# Side-chain replacements in a minibinder against a Penaeus polyubiquitin

The target is putative polyubiquitin-B isoform X1 from Penaeus, of which the sequence shown may be a single domain.

Target sequence: MFIHIIIPTGRRIVVEADRYDTIKRVKEVIGQKEDVPAEDLRLHHAGQLLDDDRTLDRCNISEGSKLTLRFRLREDEGGQPTFLLHVVTPTDKTVSVEVGPATTGRQLKTMIRRESEEAFWESEQHLLVRDLEMQDDKTLGDYGITKETVIRMQNVPCLRLHIGSSRESCEASAYS

Starting binder sequence: SELKAKYERLRREYRDYLRQYRRDAKNPSGEKSREKLREQRHILKVLMAQIARIKAKLEAEEAAEKKAAKKNQ

Structure prediction before any mutation:
Amino acid sequence: MFIHIIIPTGRRIVVEADRYDTIKRVKEVIGQKEDVPAEDLRLHHAGQLLDDDRTLDRCNISEGSKLTLRFRLREDEGGQPTFLLHVVTPTDKTVSVEVGPATTGRQLKTMIRRESEEAFWESEQHLLVRDLEMQDDKTLGDYGITKETVIRMQNVPCLRLHIGSSRESCEASAYS
Amino acid sequence: SELKAKYERLRREYRDYLRQYRRDAKNPSGEKSREKLREQRHILKVLMAQIARIKAKLEAEEAAEKKAAKKNQ
């Protein structure tokens, strides 16, 4: 089948692929055509980052489907290697974003909105790291976030006793 | 040649994208604008690396053609 790849500059290319080909295989084909290492490529479909190990069929990709290509960031603003961070949404879906220790909470929220089909607005994102709400001006490094850390998002503010409290736990709003 | 056409296309693509980046960079506003500009700089860096790889292939191809031509003299 033939699929369409939109290069980050807006140029379109066409790739012949099999429905059982993995995303990893498709990235290898693109990398050879475009002279870019496949490991530097990220494929998106319907606004969602595609996992290398899934087949085109499992990603609901068919004849004439349009995929968006992005280039991997190798380092964050502080010169540290990037990694994939997994964020669990209030609907129990996972959004994966490429980040590093110098990524701020504000930047992370913008990345999540861009990578999510649900388009969570930054002001509605409340990101929890070990029951603490991440601050927009703090970095992932400030919270000790690594590739093994899972971030939970909630759509209600974290209510916690911050000043003078011996607890660092977040109490979600009692809204229901 | 197909490789030369690819090289010239990528150089044009880089130039056009650099012009777009420069226009966008003149009037930055807010966090979303800074993030966009950062991504655009990354794209330019990747394009330059692509061009360099293709240029090296072209130079190797031309050198091989010259060596073959000397051998036939």
């Amino acid at each position: 089948m033939f699929i369409h790849i939109i290069i980050p500059t807006g140029r379109r290319i066409v790739v012949e692929a099999d429905r059982y080909d993995t995303i990893k295989r498709v990235k290898e084909v693109i990398g050879q055509k475009e002279d870019v290492p496949a490991e530097d490529l990220r494929l998106h479909h319907a606004g969602q980052l595609l996992d290398d190990d899934r087949t085109l069929d499992r990603c609901n990709i068919s004849e004439g489907s349009k995929l968006t290509l992005r280039f991997r960031l190798r380092e964050d603003e502080g010169g540290q290697p990037t990694f994939l961070l997994h964020v669990v949404t209030p609907t129990d879906k996972t959004v994966s974003v490429e980040v590093g220790p110098a990524t701020t909470g504000r930047q992370l929220k913008t990345m999540i909105r861009r990578e999510s089909e649900e388009a969570f607005w930054e002001s509605e994102q409340h990101l929890l790291v070990r029951d603490l709400e991440m601050q927009d001006d703090k970095t992932l490094g400030d919270y000790g976030i690594t590739k093994e850390t899972v971030i939970r998002m909630q759509n209600v503010p974290c209510l916690r006793l911050h000043i003078g409290s011996s607890r660092e736990s977040c109490e979600a709003s009692a809204y229901s | 040649s197909e490789l030369k056409a690819k090289y010239e296309r990528l150089r044009r693509e880089y130039r056009d994208y650099l012009r777009q980046y420069r226009r966008d960079a003149k009037n930055p506003s807010g966090e979303k604008s800074r993030e966009k500009l950062r991504e655009q700089r990354h794209i330019l860096k990747v394009l330059m690396a692509q061009i360099a790889r293709i240029k090296a292939k072209l130079e190797a191809e031309e050198a091989a053609e010259k060596k073959a031509a000397k051998k036939n003299q």

Every structure and outcome described here is a computed prediction, and none rests on a binding measurement.

## The helix faces toward target T9, V36 and F71

The first design makes the replacements I43->Y + Q50->L in the starting binder, and predicted affinity is much lower. Both positions lie on the binder's second helix. I43 rests against target P8 and F71, while Q50 hydrogen-bonds to the backbone of target E34 and touches V36. The variant has no reliable pose, so its contacts are unknown. Tyrosine may be too bulky, and leucine cannot form the hydrogen bond, but the two effects cannot be separated. The starting binder remains the template, the best design so far.

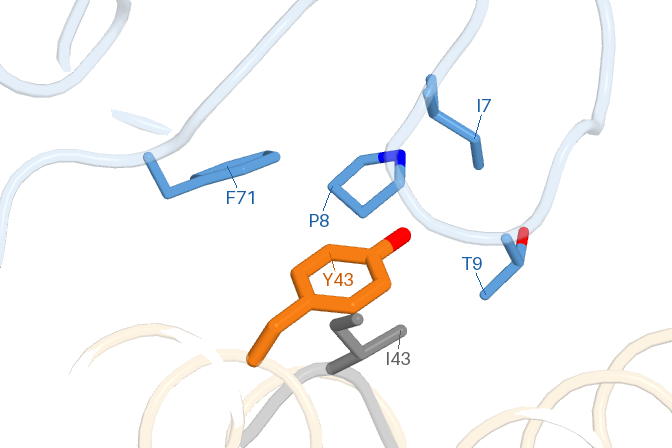
I43->Y beside target I7, P8, T9 and F71, with the old side chain in gray, the new one in orange and target residues in blue. Throughout, dashed lines are the polar contacts of just the one model drawn; the description keeps to bonds found in a majority of the models.

With E13->K + E39->V, computed binding drops sharply. In the template, E13 on the first helix hydrogen-bonds to target T9 and forms a salt bridge with R11, and E39 on the second helix pairs with target R114. The model cannot place the variant with confidence. Lysine would bring a positive charge toward R11 and valine would remove an ion pair, so either could be responsible.

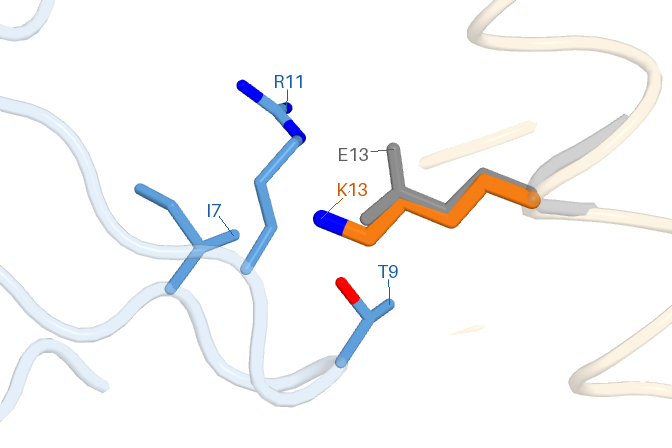
E13->K, with the variant laid onto the template's pose, near target I7, T9 and R11.

R38->K + Q50->W is predicted to be very harmful. Binder R38, on the second helix, lies against target E77 and forms a salt bridge with it. Lysine keeps the charge, whereas tryptophan puts a large ring where Q50 meets the backbone of target E34. Again no dependable pose emerges. Both designs that replace Q50 fare badly, which suggests that its amide matters, although each carries another replacement.

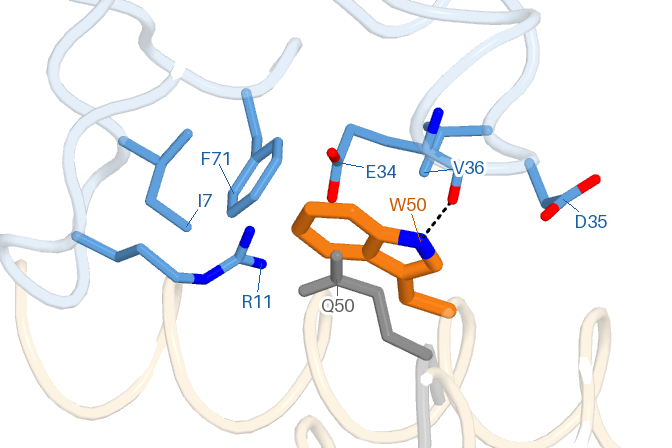
Q50->W among target I7, R11, E34, D35, V36 and F71.

For V46->I, predicted affinity is lower. Both side chains reach from the second helix to target F71, so the contacts do not explain the decline. The extra methyl group may crowd a spot that valine already fills.

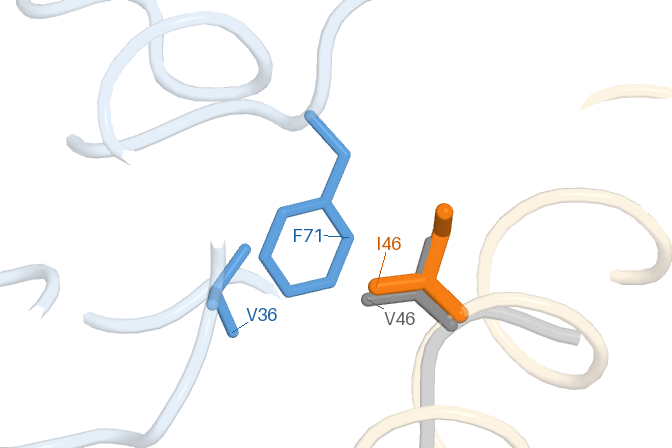
V46->I next to target V36 and F71.

## The binder's periphery and the surface around target P8 and T9

K67->V is predicted to be harmless. This position lies near the far end of the second helix, where neither residue makes a lasting contact with the target. With no gain, the replacement is not kept.

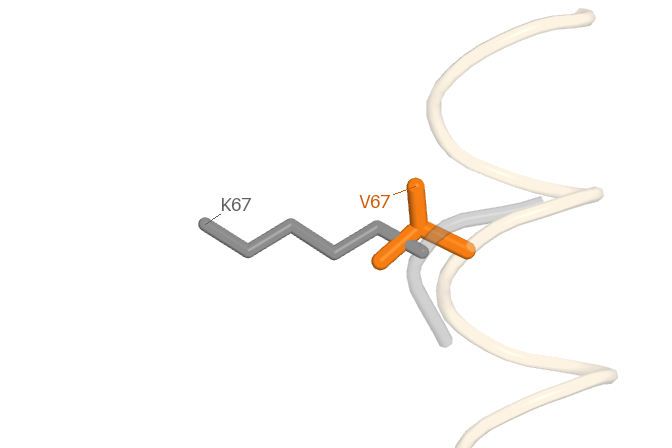
K67->V, with no target residue near enough to be drawn.

Computed binding goes up with S29->G + I43->N. Position 29, in the loop between the binder's helices, has no persistent target contact as either residue. N43 stays against target F71 but gives up the contact that isoleucine makes with P8. Elsewhere, binder L47 now reaches F71, and binder E13 lies more closely against target R11. A less hydrophobic, compact residue at 43 may let the helices settle differently, or glycine may relax the loop, and neither can be credited alone. This design becomes the template.

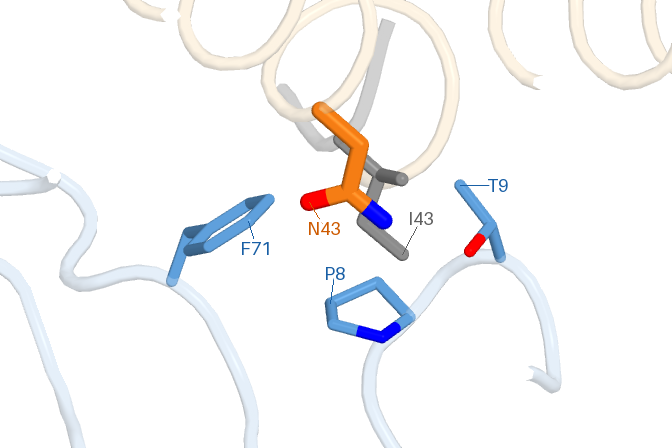
I43->N beside target P8, T9 and F71.

K4->R leaves predicted affinity essentially unchanged. The replacement keeps a positive charge near the start of the first helix, and neither side chain engages the target steadily. The template keeps K4.

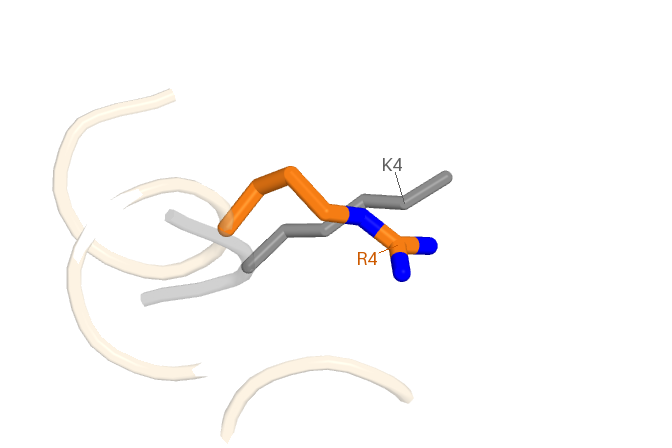
K4->R, with no target residue within drawing distance.

Predicted affinity is far lower after Y17->V. The tyrosine extends from the first helix to lie against target T9, which the shorter valine hardly reaches. Binder L47 also loses its contact with target F71. The aromatic ring therefore seems both to cover T9 and to support the neighbouring hydrophobic packing.

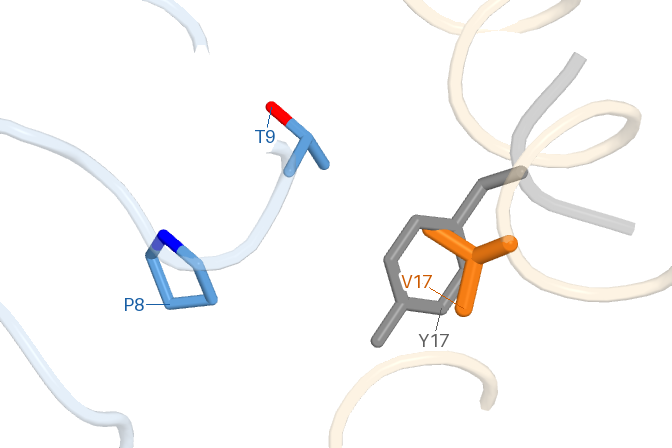
Y17->V near target P8 and T9.

## The second helix along target R72 to E77

H42->N is predicted to be helpful. Binder H42 touches target F71, R72 and L73 and hydrogen-bonds to the backbone of R72. Asparagine gives up the close packing with F71 and R72, but keeps the L73 contact and the hydrogen bond, and also bonds to the backbone of R74. Binder E39 gains a contact with target L73, and binder R53 with target P37. A short amide, able both to donate and to accept hydrogen bonds, probably suits this exposed backbone better than a ring. The new template carries S29->G + H42->N + I43->N.

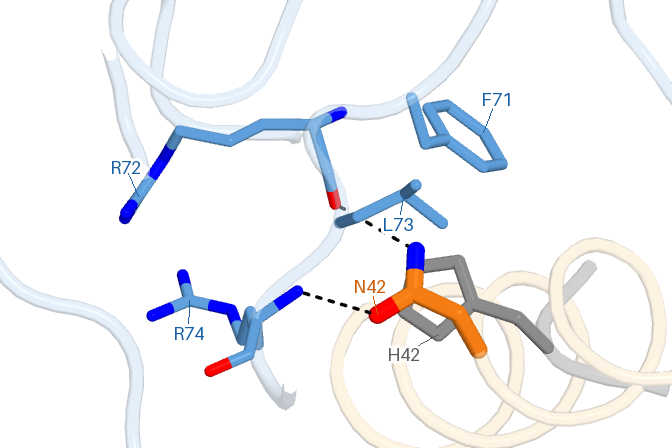
H42->N alongside target F71, R72, L73 and R74.

Computed binding holds steady with K45->R. Binder K45 forms a salt bridge with target E75, whereas arginine lies against target R74, close to a like charge. The added packing may offset the poorer electrostatics, or the salt bridge may contribute little. The replacement is not carried forward.

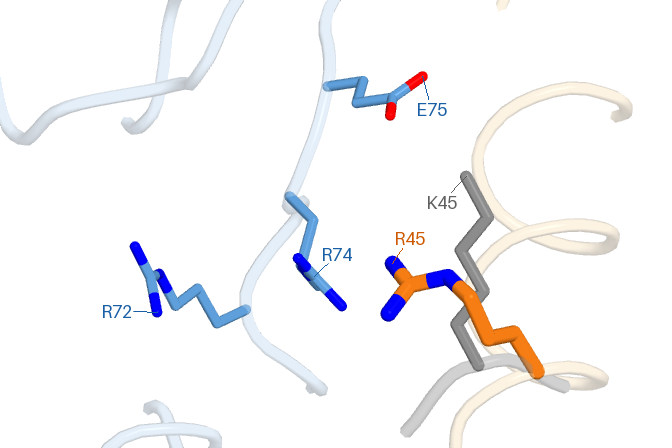
K45->R near target R72, R74 and E75.

The pair G29->N + N42->E is predicted to be harmful. Loop position 29 still makes no steady target contact. E42 touches target L73 but lacks the hydrogen bonds to the R72 and R74 backbone, and the binder shifts its pose. Binder R38 loses its packing against target D76 and E77, and binder K45 its salt bridge with E75. Glutamate is longer than asparagine and cannot donate a hydrogen bond, which makes it a plausible cause, though the loop replacement may contribute.

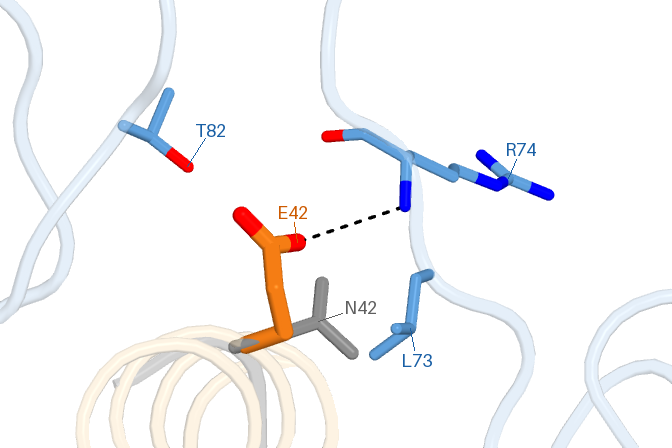
N42->E, with the old binder laid onto the new pose, near target L73, R74 and T82.

## The second helix from target F71 outward

Computed binding goes down steeply with N43->K. The template's asparagine sits against target F71, and the lysine variant yields no trustworthy pose. A long, charged side chain is probably hard to accommodate between F71 and the loop bearing P8 and T9. Limited room would also fit the earlier design with tyrosine here, although that one includes a second replacement.

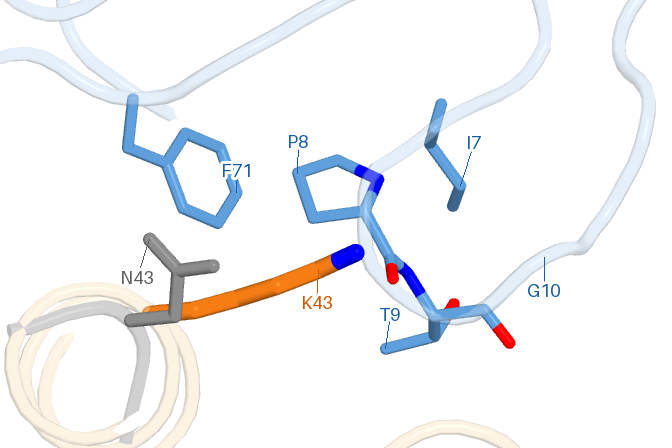
N43->K, with the variant laid onto the template's pose, among target I7, P8, T9, G10 and F71.

A69->P is predicted to be harmless. Proline tends to break helices, but this position is near the binder's C-terminus, and neither residue has a steady target contact. Binder E39 loses its packing against target L73 at no evident cost. The template keeps A69.

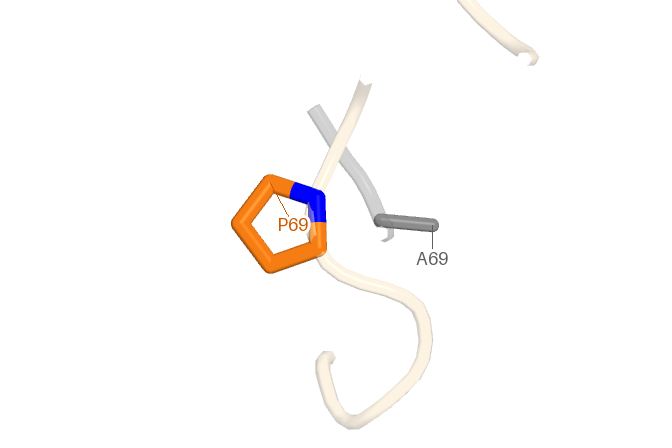
A69->P, with no target residue close enough to be shown.

When K67->V is made in the current template, predicted affinity is about the same. As in the starting binder, neither lysine nor valine holds a contact with the target, and the replacement is set aside.

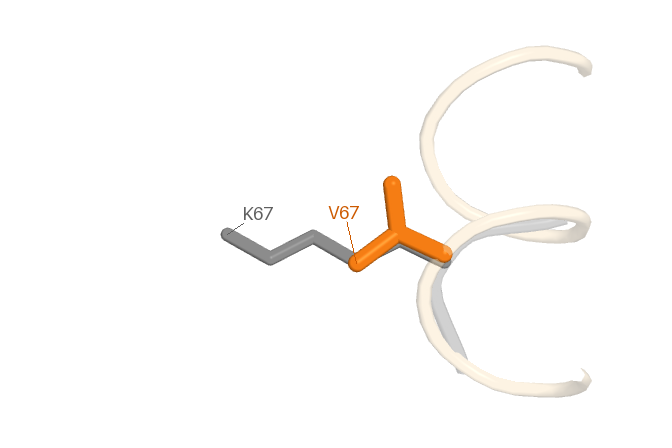
K67->V, with the old binder laid onto the new pose and no target residue near enough to be drawn.

R38->F + K45->Q has no clear effect on computed binding. In this template, R38 hydrogen-bonds to the backbone of target E75 and lies along D76 and E77. Phenylalanine loses that bond but rests against E75, D76 and E77. Q45 gives up the salt bridge with E75 and finds no stable partner. These positive charges appear dispensable, though the ring's packing could be masking a loss. Neither replacement is kept.

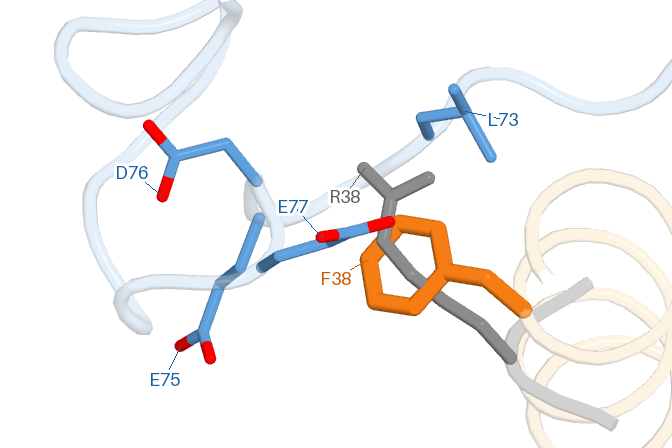
R38->F beside target L73, E75, D76 and E77.

With I54->L, predicted affinity is lower. Both isomers touch target D35, but in the variant binder L47 loses its contact with target F71, and binder R53 its contact with P37. The different branching may alter how the second helix sits on the target. The template retains I54.

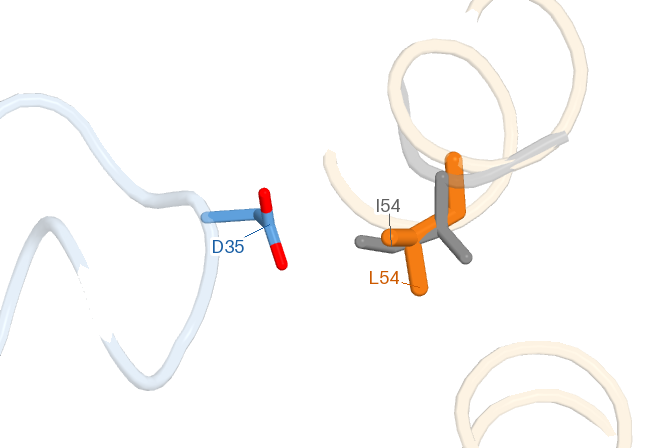
I54->L next to target D35.

## What the predictions favor

The best design overall carries S29->G + H42->N + I43->N. Its predicted affinity is much higher than that of the starting binder, and its interface is modelled with confidence.

Final binder sequence: SELKAKYERLRREYRDYLRQYRRDAKNPGGEKSREKLREQRNNLKVLMAQIARIKAKLEAEEAAEKKAAKKNQ

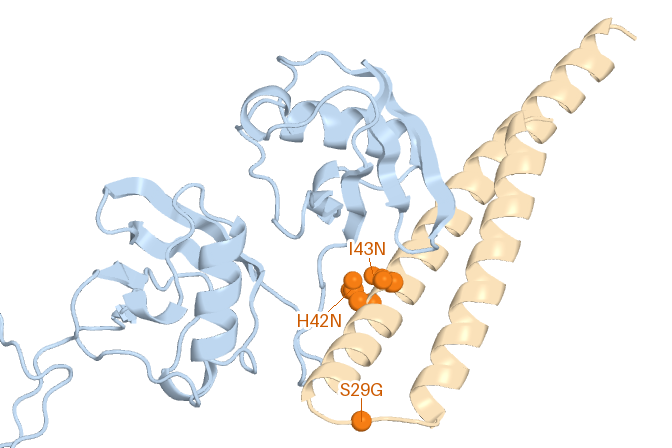
The whole final complex, with the target in pale blue, the binder in pale orange and the side chains that differ from the start as orange spheres.

The predictions favor a closely fitted patch over target T9 and F71, with a large aromatic at binder position 17, valine at 46 and leucine at 47. L47 itself is never replaced, but its contact with F71 appears in an improved design and disappears in two poorer ones. Position 43 seems to need a compact, uncharged residue, with asparagine favored alongside glycine at loop position 29. The clearest single gain is asparagine at 42, which hydrogen-bonds to the backbone of target R72 and R74.

Around this patch, the models retain binder E13 against target T9 and R11, and binder Q50 against the backbone of E34, although both are tested only in pairs. Isoleucine is preferred to leucine at 54, beside target D35. Binder K6, R53 and K57 also engage D35, but their importance is untested. Positions 4, 67 and 69 tolerate the replacements tried, as do 38 and 45 at the edge of the interface.

The predictions argue against shrinking Y17, enlarging V46, putting lysine at 43 or putting leucine at 54. With less certainty, they also disfavor tyrosine at 43, glutamate at 42, a positive charge at 13 and hydrophobic residues at 50.